# Nanobody substitutions against zebrafish Band 4.1-like protein 4

The target is Band 4.1-like protein 4 (epb41l4a) from Danio rerio.

Target sequence: FYCEVLLLDESKLILTTQQQGIKKSTRGSVVLDYVFSHVNLAETEYFGVRYCDRSHQTFWLDPSKTLAEHKDLIATGPPYTLYFGVKFYAEDPGKLKEEITRYQFFLQVKQDVLQGRLPCAFNISAQLAALAIQSELGDYDPYKHTAGYVSEYRFVPDQKEDLEDSIEQIHKTLLGQVPAEAENNYLAIAKTLEMYGVDLHPVFGEKQAEYFLGLTPVGVVVYKNKTQVGKYFWPRITKVYFKETQFELRVLGRDCNETSFFFDAASKTACKNLWKCCVEHHTFFRMPE

Starting nanobody, numbered sequentially along the chain: ELQLVESGGGLVQAGGSLTVSCAASGFTFSDYAMGWSRQAPGKERELVAGITSGGWTYYADTVKGRFTISRDNAKNTLYLQMNSLKPEDTAMYYCAAGDEGTYTIHPDEYDYWGQGTQVTVSG

Here is the predicted structure of the unmutated complex.
Amino acid sequence: FYCEVLLLDESKLILTTQQQGIKKSTRGSVVLDYVFSHVNLAETEYFGVRYCDRSHQTFWLDPSKTLAEHKDLIATGPPYTLYFGVKFYAEDPGKLKEEITRYQFFLQVKQDVLQGRLPCAFNISAQLAALAIQSELGDYDPYKHTAGYVSEYRFVPDQKEDLEDSIEQIHKTLLGQVPAEAENNYLAIAKTLEMYGVDLHPVFGEKQAEYFLGLTPVGVVVYKNKTQVGKYFWPRITKVYFKETQFELRVLGRDCNETSFFFDAASKTACKNLWKCCVEHHTFFRMPE
Amino acid sequence: ELQLVESGGGLVQAGGSLTVSCAASGFTFSDYAMGWSRQAPGKERELVAGITSGGWTYYADTVKGRFTISRDNAKNTLYLQMNSLKPEDTAMYYCAAGDEGTYTIHPDEYDYWGQGTQVTVSG
Repeated sequence: FYCEVLLLDESKLILTTQQQGIKKSTRGSVVLDYVFSHVNLAETEYFGVRYCDRSHQTFWLDPSKTLAEHKDLIATGPPYTLYFGVKFYAEDPGKLKEEITRYQFFLQVKQDVLQGRLPCAFNISAQLAALAIQSELGDYDPYKHTAGYVSEYRFVPDQKEDLEDSIEQIHKTLLGQVPAEAENNYLAIAKTLEMYGVDLHPVFGEKQAEYFLGLTPVGVVVYKNKTQVGKYFWPRITKVYFKETQFELRVLGRDCNETSFFFDAASKTACKNLWKCCVEHHTFFRMPE
Repeated sequence: ELQLVESGGGLVQAGGSLTVSCAASGFTFSDYAMGWSRQAPGKERELVAGITSGGWTYYADTVKGRFTISRDNAKNTLYLQMNSLKPEDTAMYYCAAGDEGTYTIHPDEYDYWGQGTQVTVSG
């Protein structure tokens, strides 16, 4: 067994039979524990390890299953590639107890912005990028930060010179913010964005109409053509069910009547994965209540 | 022939603890969602706790923090640990099974039930 776990700081953790004793009979929890120990996390409940199948679908490694039981993972290798990341986005990451947990959230959300998963308007992009630079470089210093220094870094998918100029001007205003403070301020802004913590799953409605279901910290959001067309909070969801390729979400309305919404996934595997992720989110985000 | 047999009910003092169990046979236990429902005299059956085929648990608000559902797939057995029992918890407790995709607060969404075990909490 040979796998590479890609971490959020762009480093790799190599896990092998020879070094860690990891075999196909090893449970996912053992792999997760190695990763969590390596990044020094105690608040591990927010995090997981993902893999992609040959069809480019993503799955979370199940801690209760053996690696051999992850058939879609096993089919991709050896070698195997795993991705450490935030599985459940805290609604308020500022309330996370440990700085190392907030740092990992910061790295994840920074990646989400850079990869276009978390869209931001120009002004928000400039503020986020300035906070990221403050964390990475510290205070603006005209002897170290020569003209065009922002262009050496990437913060958003379409980073143009006018944005980079705005980032520099904001960076100059952040004097005295230590890295942990800048990272917390980054998260405080990012948590307010519409797509923060949204796990998108493609589905089909009636007449094969295309939708996405977004699993979010507050509930399930239905998207059509990148527009929110429904939002169902976790406390109002009374049933999450799948059979074959059909997914059912049942919600309690304000009138105390329940309504079921039906969607089809592209495959049985995609449907079961959507169901599993939805149940995991419902369970996780209902616990504080 | 699918069978669910509850046991472990009895009389317990308020504030006490009790574990009920459900022995399952006639199906691949690990593929099923399992749950506990209860019915007090003159009341409708309510789902108390559920556990998915993958081990995710959920609880009615009235028992959250006091009751713990668990499953042992090797022994084909479902458990409900009940702590800090109240007289309001007095009911017939039923084991329930639903297919793999079941995750619901409604006991009637489960396909199979046992005959129940009585739990009585005295004041």

Structures and outcomes alike are computed, so each verdict comes from a model and not from an assay.

## 1. G101Y+T102N

In the binder's CDR3, the Gly101 backbone hydrogen-bonds to target Trp275, while Thr102 grazes target Val240, Tyr241 and Trp275. How does G101Y+T102N compare with the starting baseline?

Predicted affinity falls sharply, and the baseline stands. The model can no longer place the nanobody with confidence. A tyrosine may not fit where glycine brings the backbone close to the target, though Asn102 could also contribute.

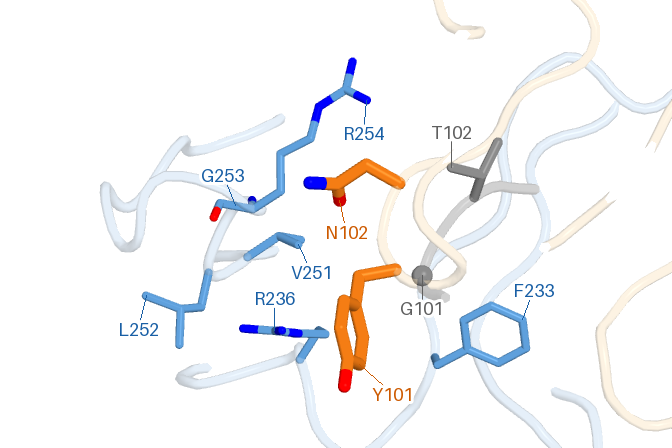
G101Y+T102N near target Phe233, Arg236 and Val251, with the old binder overlaid on the new pose, old side chains gray, new ones orange and target residues blue. Here and below, any dashes link polar atoms that lie close in one sampled model; a bond that most other predictions lack is treated as absent in the text.

## 2. G54S+W56Y+D108E

In CDR2, Trp56 rests against target Val279, Glu280 and Thr283 and hydrogen-bonds to Glu280. Binder Gly54 skims target Ser64, and CDR3's Asp108 has no lasting contact. What does G54S+W56Y+D108E do?

The design scores level with the baseline and is not kept. Tyr56 preserves the tryptophan's interactions except the packing against Thr283, and Ser54 brushes target Trp275 and Lys276. One hydrogen-bonding aromatic seems to stand in for another.

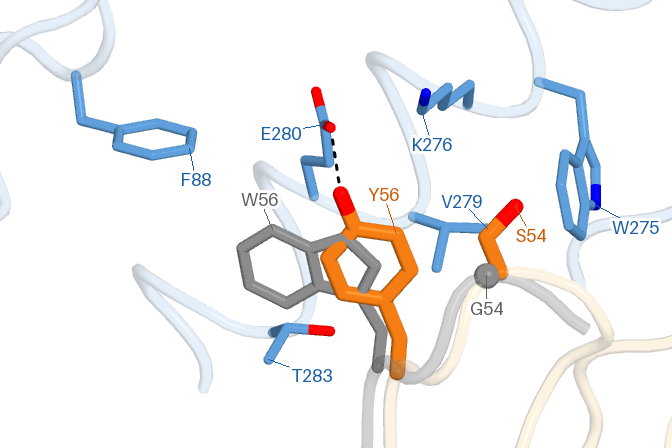
W56Y and G54S with target Trp275, Lys276, Val279, Glu280 and Thr283.

## 3. W56R+I105Q

CDR3's Ile105 lies against target Thr238, and their backbones share a hydrogen bond. Binder Trp56 still covers target Val279, Glu280 and Thr283. What follows from W56R+I105Q?

By the model, this design is far less likely to bind, so it is dropped. No reliable pose emerges. Arginine may sit poorly on a helix that carries target Lys276, or polar glutamine may be a poor replacement for isoleucine, but the effects cannot be separated.

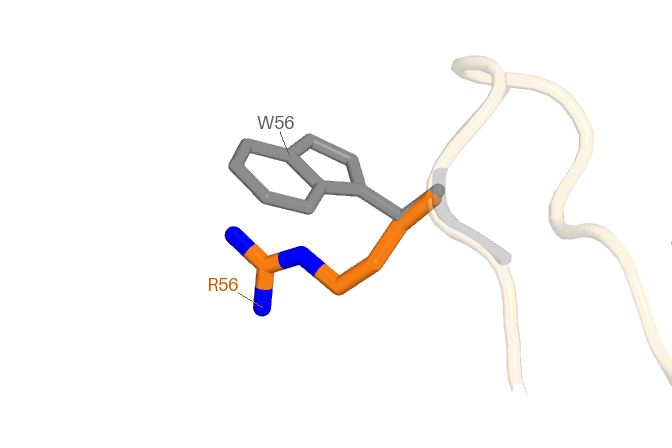
W56R, with the old binder overlaid on the new pose and no target residue near enough to draw.

## 4. W56Y+D108E

Binder Trp56 contacts the target helix at Val279, Glu280 and Thr283, while binder Asp108 has no steady partner. How does W56Y+D108E fare with Gly54 left in place?

Predicted affinity is higher, and this design becomes the baseline. Tyr56 leans on Val279 and Glu280, hydrogen-bonding to the latter, and binder Tyr58 now meets target His282. Glu108 remains unengaged. The smaller ring may let CDR2 settle differently, although neither substitution is tested alone. Only the absence of G54S separates this from design 2, and the contacts do not explain the gap.

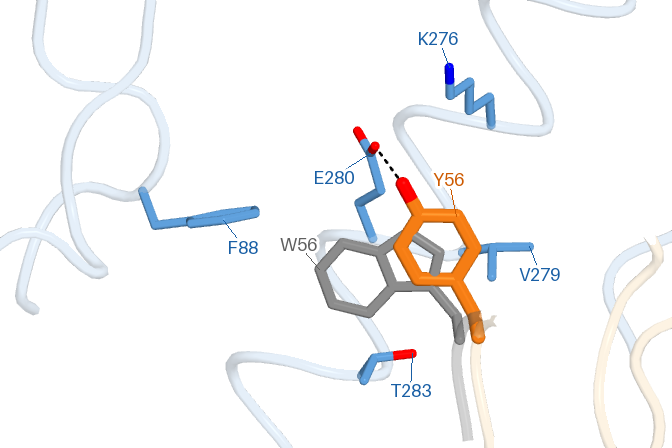
W56Y with target Phe88, Lys276, Val279, Glu280 and Thr283.

## 5. G54S+I105V

Binder Gly54 now makes no consistent contact, and Ile105 holds target Thr238 through packing and a backbone hydrogen bond. What is the effect of G54S+I105V?

Predicted affinity hardly moves, and the baseline stays. Val105 keeps the same hold on Thr238, suggesting that a shorter branched side chain suffices, while Ser54 finds no partner. Elsewhere, binder Tyr56 reaches target Lys276 and binder Lys64 forms a salt bridge with target Glu289, but binder Gly101 loses a backbone hydrogen bond with target Phe242. These shifts may cancel.

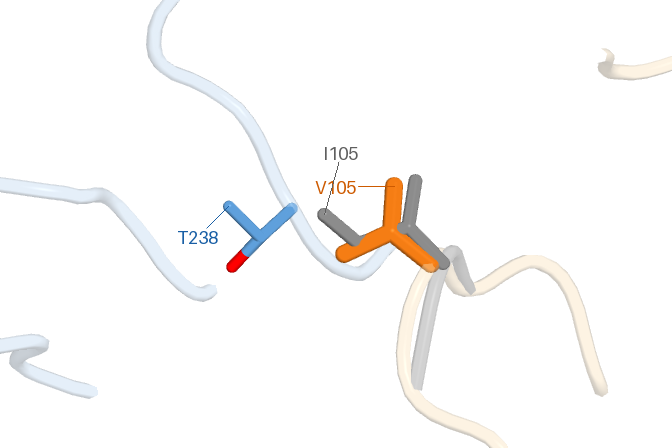
I105V beside target Thr238.

## 6. D31Y+E108D

Neither Asp31 in CDR1 nor Glu108 in CDR3 is in steady contact with the target. Where does D31Y+E108D score?

It scores far below the baseline and is discarded. The binding pose becomes uncertain, so contacts offer no explanation. Because the starting nanobody docks with Asp108, suspicion falls on D31Y, which might alter the shape of CDR1 or remove a useful negative charge.

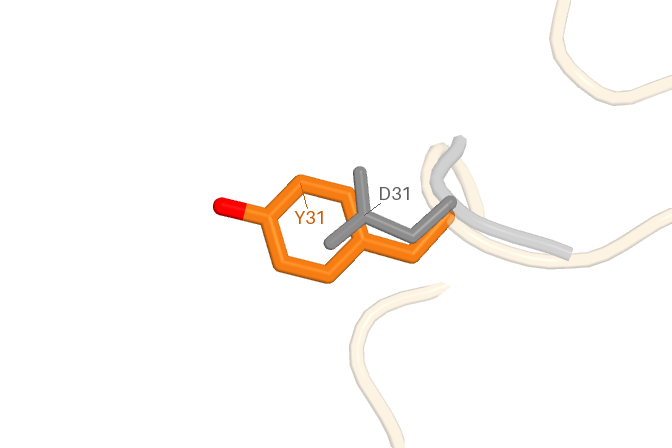
D31Y, with no target residue near enough to draw.

## 7. K64S+E108D

Framework Lys64 lightly touches target Arg286, Met287 and Pro288, while binder Glu108 has no regular partner. What happens with K64S+E108D?

The model finds binding about as likely as before, and neither substitution is kept. Binder Ser64 and Asp108 make no lasting contacts, and Tyr58 comes away from target His282. That packing appears dispensable, and the tolerance of Asp108 here points further toward D31Y as the problem in design 6.

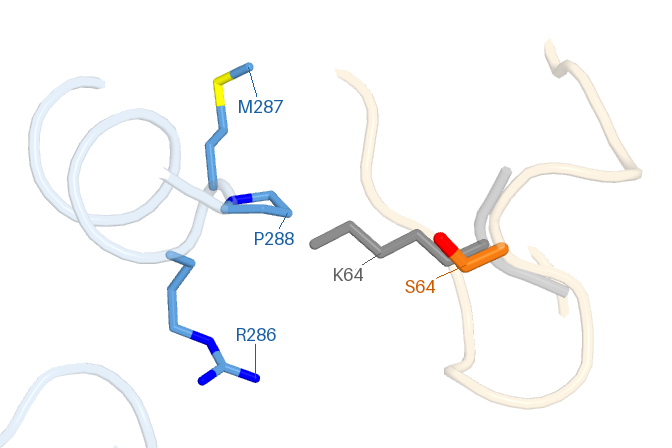
K64S with target Arg286, Met287 and Pro288.

## 8. G50A+G54S

The CDR2 glycines Gly50 and Gly54 both lack steady target contacts. What comes of giving them small side chains through G50A+G54S?

Predicted affinity is essentially unchanged, as is the baseline. Ala50 stays unengaged, and Ser54 only skims target Asp62, Ser64 and Lys276. Binder Tyr58 trades target His282 for Arg286, and binder Glu100 settles against target Lys272. The new side chains probably reach too little of the target to matter.

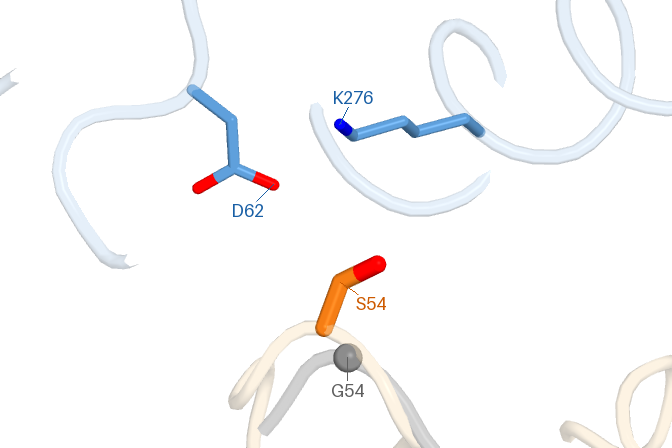
G54S with target Asp62 and Lys276.

## 9. G50L+G54E+Y56A+K64S

Binder Tyr56 sits on target Val279 and Glu280, with a hydrogen bond to Glu280. Binder Gly50 and Gly54 have no stable partners, and Lys64 grazes the target from Arg286 to Pro288. How does G50L+G54E+Y56A+K64S compare?

Predicted affinity rises, and all four substitutions enter the baseline. Glu54 forms salt bridges with target Lys65, Lys272 and Lys276 and nestles against Lys272, Trp275 and Lys276, despite the like charge of target Asp62 nearby. Ala56 and binder Ser64 make only glancing contacts, Leu50 has no steady one, and Tyr58 gains packing against target Arg286.

A carboxylate in this lysine cluster is the likeliest source of the gain, though no design isolates it. In this setting, position 56 can do without an aromatic ring.

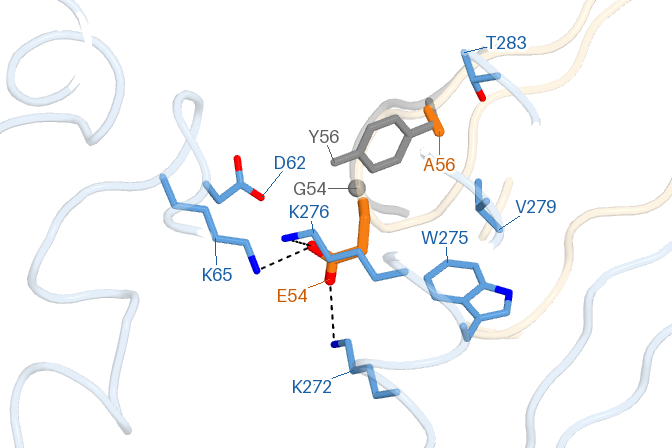
G54E and Y56A with target Asp62, Lys65, Lys272, Trp275, Lys276 and Val279.

## 10. A56G

Binder Ala56 just reaches target Val279 and Thr283. What does removing its methyl group with A56G do?

The design scores on a par with the baseline, which keeps alanine. Gly56 brushes only Val279, and the backbone of binder Thr57 gains a hydrogen bond to Thr283. The methyl group seems to contribute little.

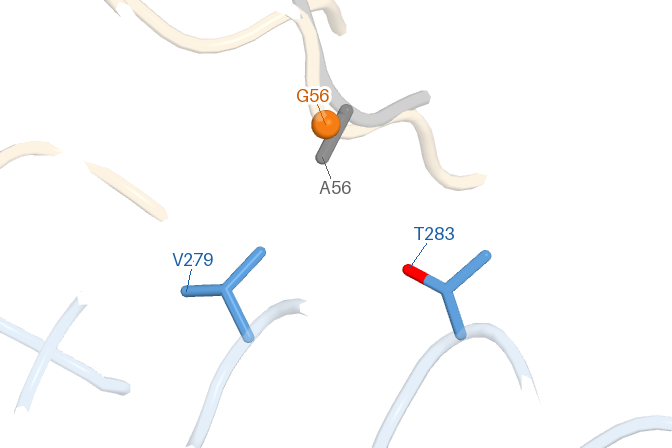
A56G with target Val279 and Thr283.

## 11. A56S

The same Ala56, in light contact with target Val279 and Thr283, acquires a hydroxyl in A56S. How does the prediction respond?

Predicted affinity holds steady, and alanine again stays. Ser56 grazes target Val279, Glu280 and Thr283, and the backbone bond from binder Thr57 to Thr283 appears here too. With Glu54 present, small residues look interchangeable at this position.

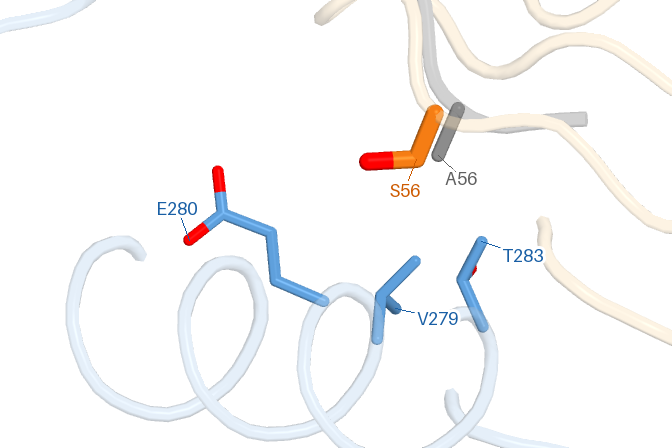
A56S with target Val279, Glu280 and Thr283.

## 12. L50M+S53W

In CDR2, Ser53 lightly touches target Trp275, and Leu50 has no persistent contact. What results from L50M+S53W?

Predicted affinity is much lower, so the baseline is retained. Met50 remains unengaged. Trp53 presses against target Lys272 and Trp275, while binder Glu54 loses its packing with both and its salt bridge to Lys272. The bulky indole probably crowds out a more valuable neighbor, so its new contacts come at a net cost.

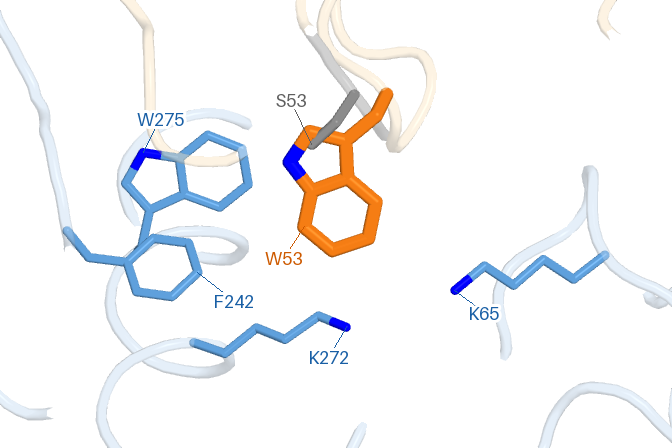
S53W with target Lys65, Phe242, Lys272 and Trp275.

## 13. G55R+A56S+I105M

Binder Gly55 has no steady partner, Ala56 skims target Val279 and Thr283, and binder Ile105 has packing and a backbone bond with target Thr238. Where does G55R+A56S+I105M land?

It scores slightly above the baseline and replaces it. Arg55 brushes target Ser64, and Ser56 lightly meets target Val279, Glu280 and Thr283. Met105 keeps only a faint contact with Thr238, while binder Tyr103 gains packing against Thr283. Since A56S alone is neutral, the small gain may involve Arg55 or Met105, but the contacts give no clear cause.

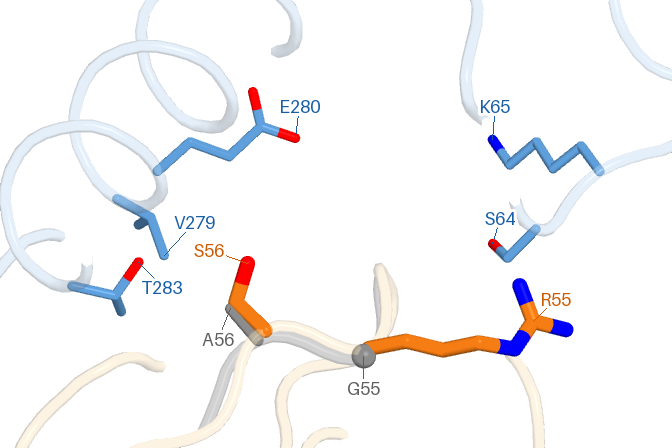
A56S and G55R with target Ser64, Lys65, Val279, Glu280 and Thr283.

## 14. G101L+T102Y

The backbone of binder Gly101 hydrogen-bonds to target Trp275 and to the backbone of target Phe242. Its neighbor Thr102 grazes target Val240, Tyr241 and Trp275. What does G101L+T102Y bring?

Binding becomes far less likely, by the model, and the design is set aside. As in design 1, the nanobody has no dependable placement. Both results suggest that position 101 lacks room for a large side chain, although Thr102 changes each time as well.

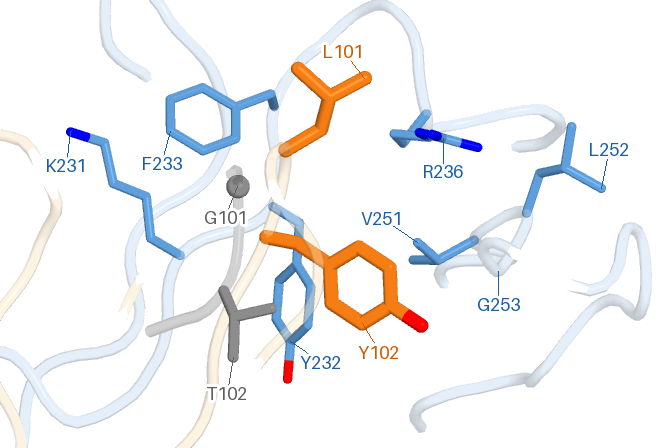
G101L+T102Y near target Tyr232, Phe233, Arg236 and Val251, with the old binder overlaid on the new pose.

## 15. L50M+S64E+E108D

Binder Leu50, Ser64 and Glu108 all lack lasting target contacts. How does L50M+S64E+E108D fare?

Predicted affinity is about the same, and the baseline stands. Glu64 forms a salt bridge with target Arg286 and lies against Met287, while Met50 and Asp108 stay unengaged. Binder Thr57 gains a backbone hydrogen bond to Arg286, and binder Tyr103 swaps packing for a hydrogen bond at target Thr283. The new salt bridge may be too exposed to add much. Tolerance of Met50 here also points to S53W as the liability in design 12.

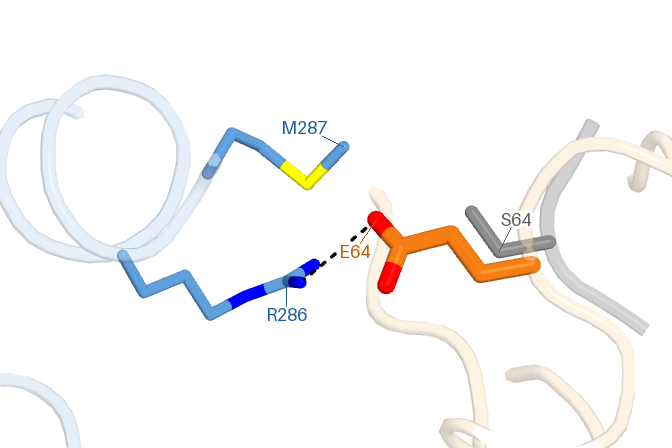
S64E with target Arg286 and Met287.

## What the predictions favor

Design 13 is the best overall, with a predicted affinity far higher than that of the starting nanobody. It carries G50L+G54E+G55R+W56S+K64S+I105M+D108E.

Its sequence: ELQLVESGGGLVQAGGSLTVSCAASGFTFSDYAMGWSRQAPGKERELVALITSERSTYYADTVSGRFTISRDNAKNTLYLQMNSLKPEDTAMYYCAAGDEGTYTMHPEEYDYWGQGTQVTVSG

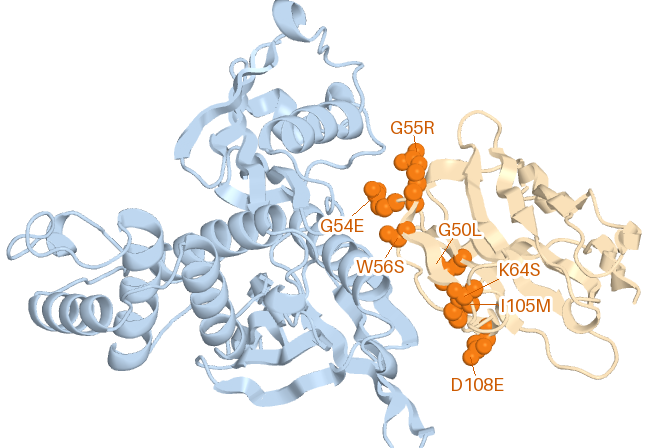
The final complex, with the target pale blue, the binder pale orange and side chains that differ from the start as orange spheres.

The predictions favor preserving the core of CDR3. Gly101 and Tyr103 pair their backbones with target Phe242 and Val240, and the aromatic Tyr103 also lies against target Val279, His282 and Thr283. Acidic side chains meet the target's positive charges: Glu100 pairs with Lys272, and Glu109 with Lys239 and Arg250. The polar binder residues Asp99, Thr104 and His106 hydrogen-bond to target Tyr241, Thr238 and Glu258, respectively. Apart from Gly101, these positions are never varied, so their importance is inferred from contacts.

In CDR2, the model favors a glutamate at position 54 facing target Lys65, Lys272 and Lys276, supported by Thr52 on target Trp275 and Tyr58 on target His282 and Arg286. With that glutamate present, a small residue suffices at 56. Binder position 105 accepts isoleucine, valine or methionine, and positions 50, 64 and 108 appear permissive.

The predictions argue against bulk at binder positions 101 and 53 and, less certainly, against changing Thr102, placing tyrosine at 31, or combining Arg56 with Gln105. Each of these cautions rests on substitutions made in pairs.